# Reading a nanobody interface on a DUF86 protein

The target is a bacterial DUF86 domain-containing protein. Its site is a mostly helical surface, with short loops and a mix of hydrophobic and charged side chains.

Target sequence: MAHRQEIENQFRKFESALKRLEEVLLIENYNDIIRDSAIKRFEFTFEMLWKLIKRISYFEGKFCNSPRQCFKFAFSIGLIEDENLFLEILEYRNLTVHTYYELNAKQVYEFLKEKGLIAFKSIYEKLKAYIDSI

The binder is a nanobody of 118 residues, starting as: QVQLQESGGGLVQAGGSLRLSCAASGSISDTITMGWYRQAPGKEREFVAAIWSRGSPFYADSVKGRFTISRDNAKNTVYLQMNSLKPEDTAVYYCAVLLRYSPGFPYWGQGTQVTVSS

A model of the two together, with the target as the first chain:
Amino acid sequence: MAHRQEIENQFRKFESALKRLEEVLLIENYNDIIRDSAIKRFEFTFEMLWKLIKRISYFEGKFCNSPRQCFKFAFSIGLIEDENLFLEILEYRNLTVHTYYELNAKQVYEFLKEKGLIAFKSIYEKLKAYIDSI
Amino acid sequence: QVQLQESGGGLVQAGGSLRLSCAASGSISDTITMGWYRQAPGKEREFVAAIWSRGSPFYADSVKGRFTISRDNAKNTVYLQMNSLKPEDTAVYYCAVLLRYSPGFPYWGQGTQVTVSS
Repeated sequence: MAHRQEIENQFRKFESALKRLEEVLLIENYNDIIRDSAIKRFEFTFEMLWKLIKRISYFEGKFCNSPRQCFKFAFSIGLIEDENLFLEILEYRNLTVHTYYELNAKQVYEFLKEKGLIAFKSIYEKLKAYIDSI
Repeated sequence: QVQLQESGGGLVQAGGSLRLSCAASGSISDTITMGWYRQAPGKEREFVAAIWSRGSPFYADSVKGRFTISRDNAKNTVYLQMNSLKPEDTAVYYCAVLLRYSPGFPYWGQGTQVTVSS
């Protein structure tokens, strides 16, 4: 059984990761150092998020075991409003760990500024409400 | 088995109100969530509102303050009160029930059409 305390602890890790990602994305002067920092913080935020959803799924008896499964679960429980946006986040996450990083890094950074941060902030508010309800 | 019967859809002018109902029958004792999703023409299905098993309602940002979800446990029915309707609310609205011990995705209703004219 995933304890409520374990869910709260993982939520705080996600919350902390999201704050650091937002901070770097607010820096106006783009360069490759800021870009690479944003991508690294995105990777960590993504990891903390899907692992939080996984713990919630175990608490609810549904047992998602991959980012894709966990985003589908999060949509089915109402934590995610736009399932396809989160599948897009997963696609961009995969680009950060592939051999083509330098070709894709600017696209990943731009995606985070235009769509990704907003999506993470939306699920953050839903997760906060969910955790308060349990 | 769970059967979902939706009602209350229709045509309404912008600014108007509708109340959707979804009566659930069958084995619903281990519900994680009951709620509403919608799908507009040419768009993907999206979340609207839900009640988690512990009774807290929550909403998509686009409907907060205008829509209210409620549940009548005696009737196993969930309601969606839709106020201040806008043309962009036009969609097929689906009732959904997610059960703890069933495999896969939630049970879905057949959908009810809501059309908001300008």

All structures and outcomes here are computed rather than measured, so read every effect on binding as a prediction. Numbering runs sequentially along each chain and follows no antibody scheme.

## The edges of CDR2 and CDR3

Does a variant with the binder mutations P57T, Y101R and P103S bind better than the starting design? Yes, it is predicted to. None of these positions holds a steady target contact afterward, and beforehand only P103 grazes target K62.

Elsewhere, binder W52 gains packing against target E60 and I77 but loses its hydrogen bond to I77 and its contact with L79. These shifts do not clearly explain the gain, and no single mutation can take credit. All three carry forward.

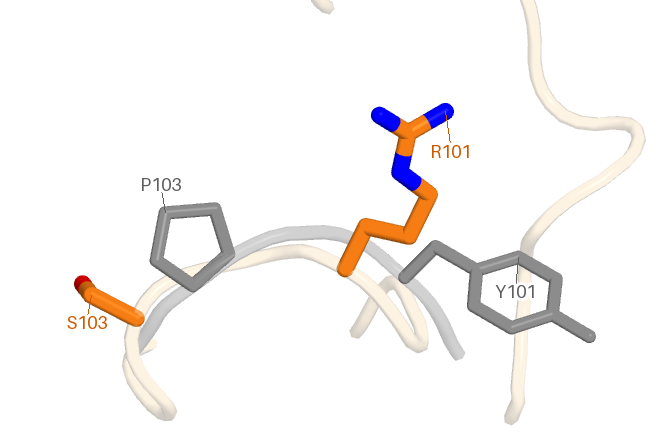
Binder mutations P103S and Y101R, with old side chains gray and new ones orange; target residues, blue in close-ups, are too distant to appear here. Only one of the repeated predictions is pictured each time, with dashes for its possible hydrogen bonds; the text counts only contacts that most of the models share.

If S56G in CDR2 is the only difference from the best design so far, does binding stay the same? No, predicted binding decreases. The serine only brushes target S133, and glycine makes no steady contact. So small a loss explains little, but glycine may make the loop too flexible. Serine stays.

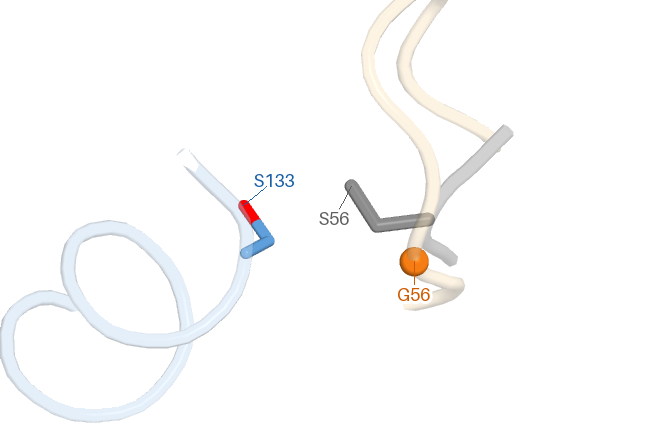
Binder mutation S56G beside target S133.

Are the CDR3 mutations L99V, R100H and G104T good or bad for binding? Very bad, by prediction: the variant has no reliable placement on the target and is dropped. Binder R100 normally forms a salt bridge with target E60, while the backbones of L99 and R100 hydrogen-bond to target K62. Histidine, shorter and mostly neutral, may fail to replace that bridge, though the mutations cannot be judged separately.

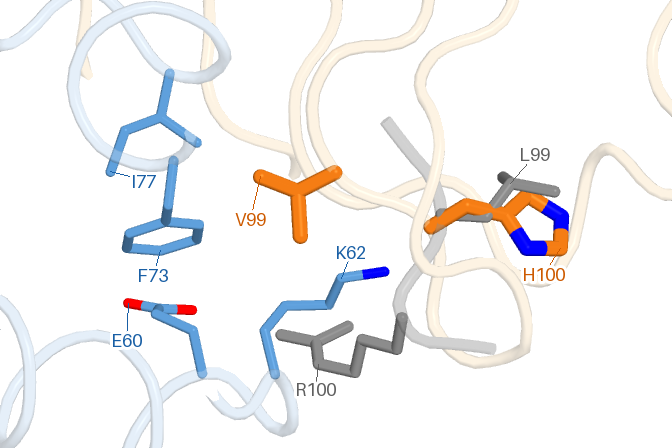
R100H and L99V laid onto the earlier pose, with target E60, K62, F73 and I77.

## Around target I77 and E60

True or false: T33L in CDR1 favors binding. False; it is predicted to disfavor binding strongly. Binder T33 rests against target I77, and with leucine the model finds no convincing arrangement. Leucine seems a natural partner for isoleucine, but it may be too large here, or threonine's hydroxyl may matter.

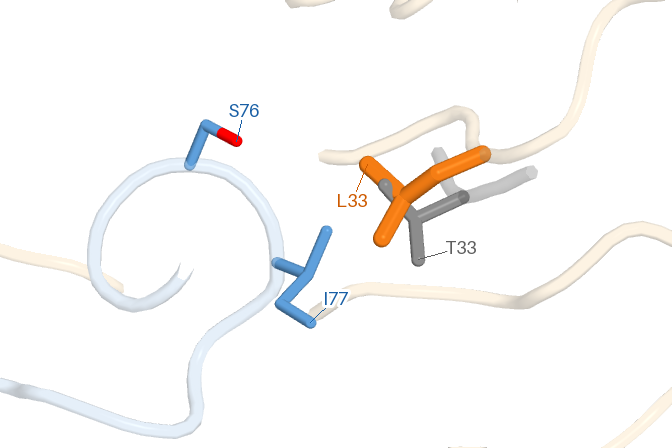
Binder mutation T33L with target S76 and I77.

Would you agree that R54E in CDR2 makes a better binder? The prediction disagrees: it binds far worse. Binder R54 forms a salt bridge with target E60, whereas the glutamate pairs with target K106 in a different pose. Placing a negative charge near E60 plausibly destabilizes the original arrangement, and a new salt bridge need not mean a better design.

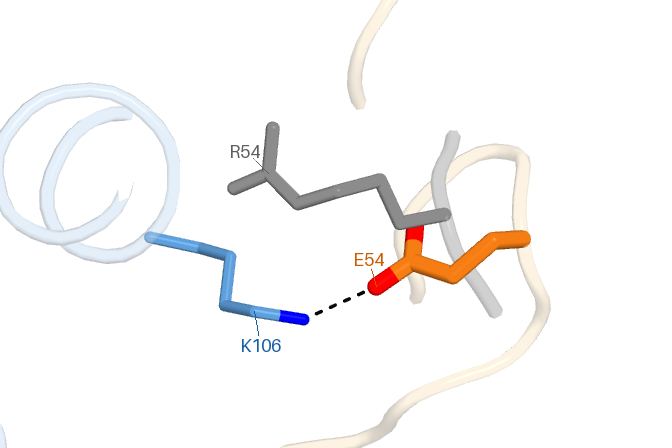
R54E with target K106, the old binder laid onto the new pose.

What does T33D do to binding? It brings a large predicted reduction. Threonine's contact with target I77 gives way to an uncertain pose. Burying a charge against isoleucine is costly, but since leucine also fares badly, the likelier lesson is that this position suits something both small and uncharged.

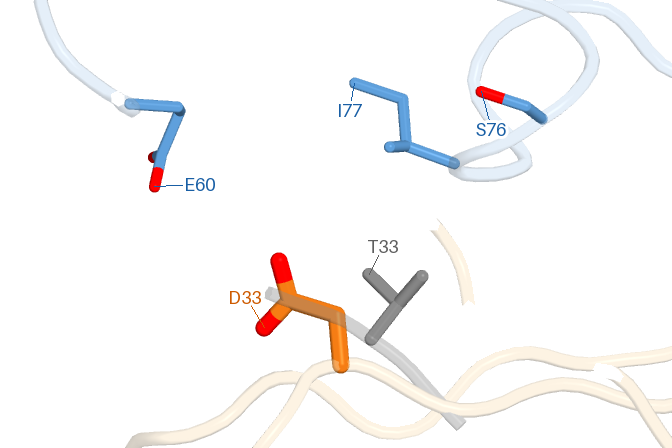
T33D laid onto the earlier pose, with target E60, S76 and I77.

Do T33I, L98R and R100Q together beat the best design so far? No, modeled binding is far poorer, with no dependable pose. The original binder residues contact target I77, F73 and E60, respectively. The variant removes a hydroxyl, puts a charge at a hydrophobic contact and neutralizes a salt-bridge partner. Any of these could hurt, and none is kept.

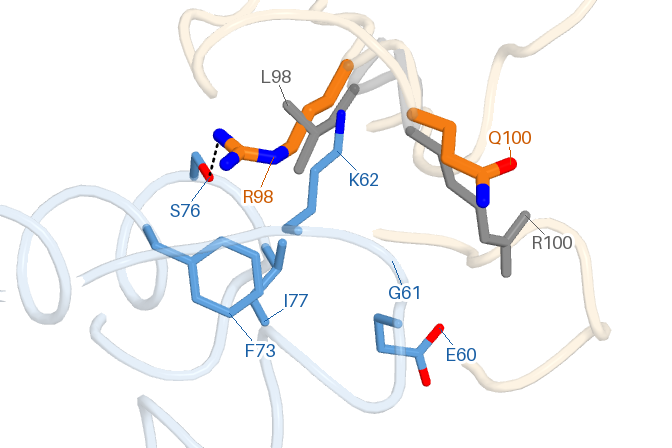
L98R and R100Q with target E60, G61, K62, F73, S76 and I77.

## CDR2 and the target's C-terminal helix

With F58L as the only change, does binding remain the same? No, it is predicted to increase. Binder F58 lies against target K126, A129 and Y130, while leucine touches G78 and K126.

Binder W52 gives up packing against target E60 and I77, recovers its hydrogen bond to the I77 backbone, and gains contact with L79 and A129. The smaller residue may leave the tryptophan room to settle. F58L joins the best design so far.

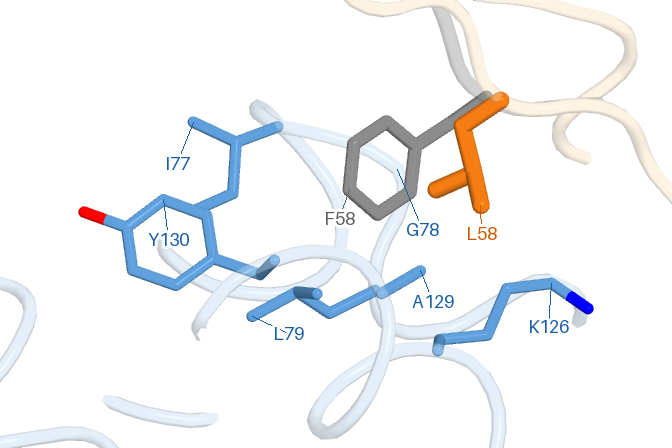
F58L among target I77, G78, L79, K126, A129 and Y130.

Is combining T57P, L58N and S103P good or bad for binding? It is predicted to be very bad, and the variant is dropped. It restores two starting prolines and replaces the leucine touching target G78 and K126 with a polar residue. The prolines may constrain the loops unfavorably, but without a trustworthy pose the cause stays open.

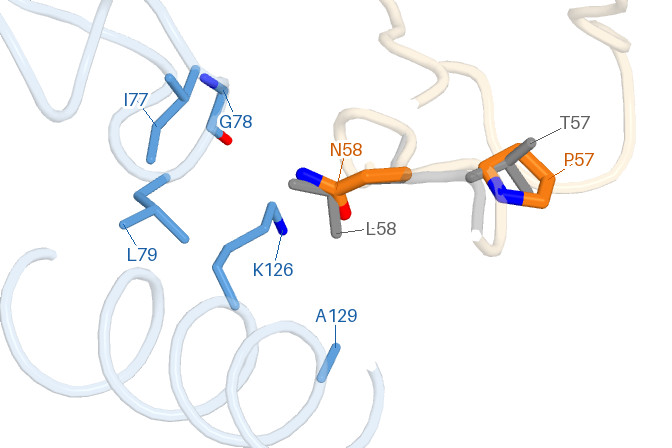
L58N and T57P laid onto the earlier pose, with target I77, G78, L79, K126 and A129.

Is it true that S56R, L58I and L98I together favor binding? No, computed binding is about unchanged. Binder R56 reaches target A129 and S133, hydrogen-bonding to the A129 backbone. Binder I58 keeps the contact with target K126 but loses G78, and position 98 moves from target K62 to S76. The new contacts bring no net gain, so these mutations are not kept.

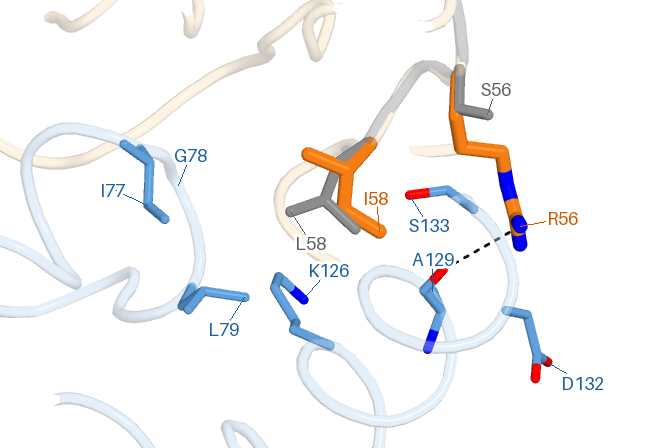
L58I and S56R with target residues including G78, K126, A129 and S133.

Suppose someone claims that R54N improves the binder: do you agree? The model disagrees, predicting far worse binding. In the best design so far, R54 leans on target I134. With asparagine the nanobody adopts another pose, where N54 only skims target K106. Taken with R54E, this suggests that length, positive charge or both help hold the original pose.

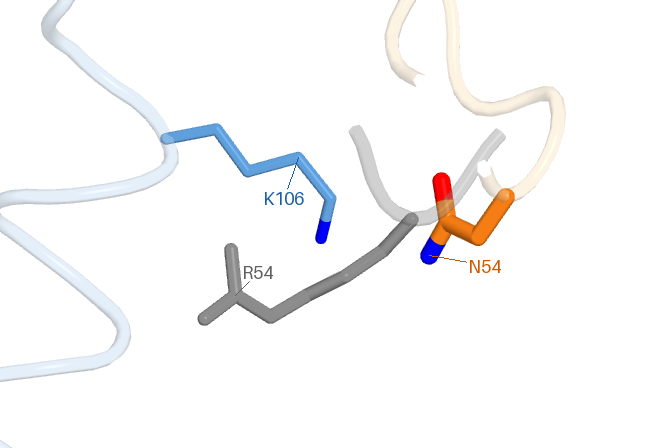
R54N with target K106, the old binder laid onto the new pose.

What comes of R54K, L58N and L99R together? There is no meaningful shift in predicted binding, and they are not carried forward. Binder K54 lightly touches target S133 and I134, and R99 keeps the backbone hydrogen bond to target K62. Binder N58 exchanges leucine's packing for hydrogen bonds to target K126 and the G78 backbone.

Lysine's acceptability fits a preference for a long, positive residue at 54. Asparagine at 58 is also tolerated in this company, so it cannot simply be blamed for the earlier loss alongside the prolines.

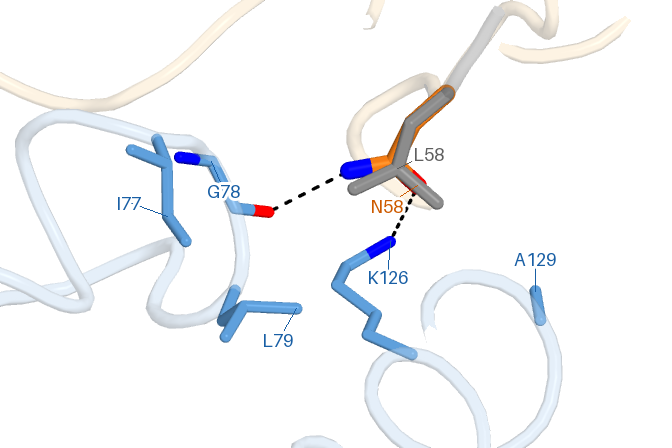
L58N with target I77, G78, L79, K126 and A129.

Now that L58 is in place, does S56G give a better binder? No, it is predicted to be far poorer. Serine again makes only glancing contact with target S133, yet the glycine variant has no settled pose. Because arginine is tolerated here in a combination, the trouble may be glycine's backbone freedom.

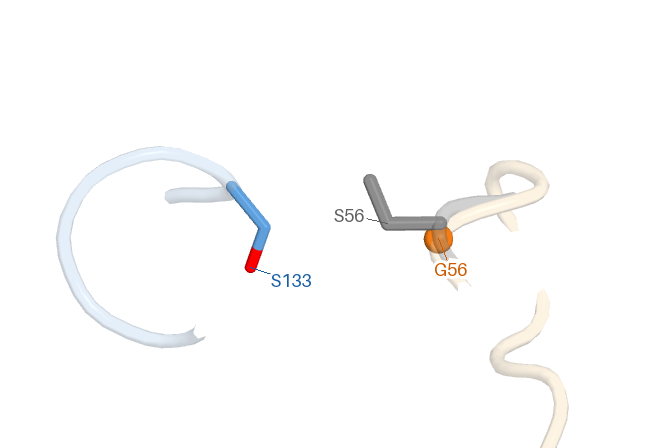
S56G laid onto the earlier pose, with target S133.

## The E60–K62 patch and its hydrophobic neighbors

If only S102D in CDR3 changes, does binding hold steady? Yes, it is expected to stay about the same. Binder S102 hydrogen-bonds to target K62 through both backbone and side chain, while aspartate scarcely reaches it. Attraction between opposite charges may offset the lost bonds, though no salt bridge appears. Serine stays.

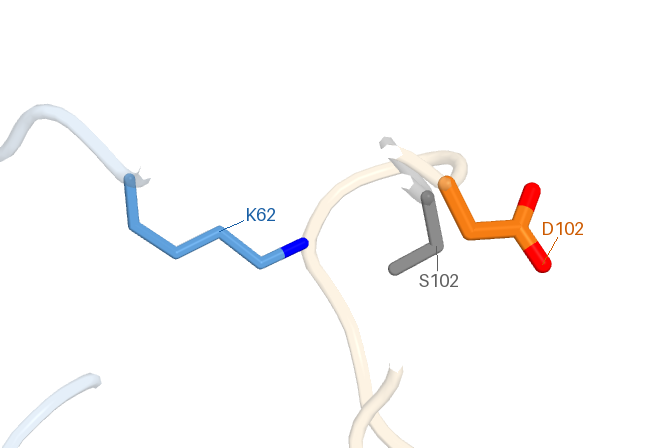
Binder mutation S102D beside target K62.

Is W52T in CDR2 good or bad for binding? Very bad, according to the model, which cannot place the variant with confidence. Binder W52 spans target L79, A129, Y130 and S133 and hydrogen-bonds to the I77 backbone. Threonine is probably too small to cover that surface or reach that backbone.

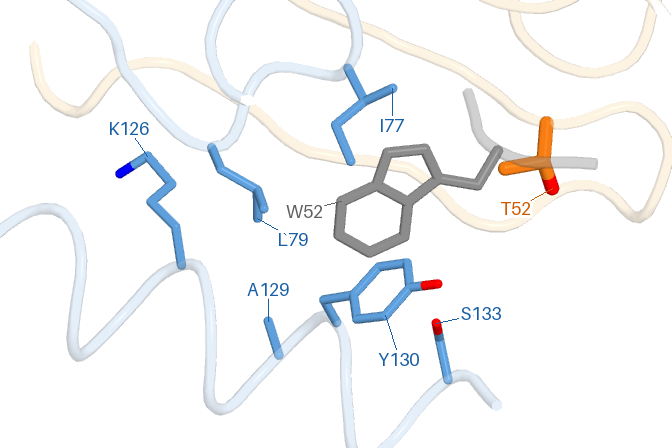
W52T laid onto the earlier pose, with target I77, L79, K126, A129, Y130 and S133.

True or false: R100E in CDR3 favors binding. False; predicted binding falls sharply, and no clear pose emerges. Binder R100 holds target E60 through a salt bridge and a hydrogen bond to its backbone. A glutamate side chain can supply neither and would probably repel E60.

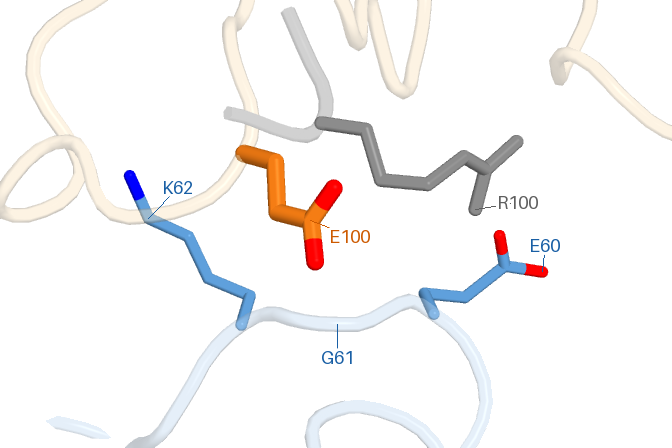
R100E with target E60, G61 and K62.

## The whole interface

The best design overall carries P57T, F58L, Y101R and P103S. It is predicted to bind far better than the starting design, with a confidently modeled interface.

Final sequence: QVQLQESGGGLVQAGGSLRLSCAASGSISDTITMGWYRQAPGKEREFVAAIWSRGSTLYADSVKGRFTISRDNAKNTVYLQMNSLKPEDTAVYYCAVLLRRSSGFPYWGQGTQVTVSS

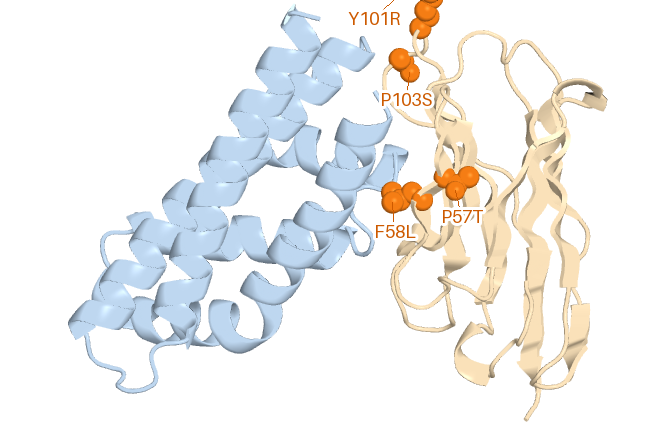
The final complex, with the target pale blue, the binder pale orange and side chains that differ from the start as orange spheres.

The predictions favor a large aromatic residue, tryptophan, at binder position 52, covering the target around L79, A129 and Y130. Nearby, position 58 does better with leucine than phenylalanine, while isoleucine and asparagine are tolerated in combinations. They also favor small, uncharged T33 against target I77, a long positive side chain at 54, and R100 facing target E60. T57, R101 and S103 are supported only as a group.

Binder positions 99 and 102 hydrogen-bond to target K62 and appear to allow some variation. Framework residues Y37, E44, F47 and D61 add contacts along target F75 to N84, though no variant tests them.

The predictions argue against negative charge at binder positions 33, 54 or 100, leucine at 33, a short polar residue at 52 or 54, and glycine at 56.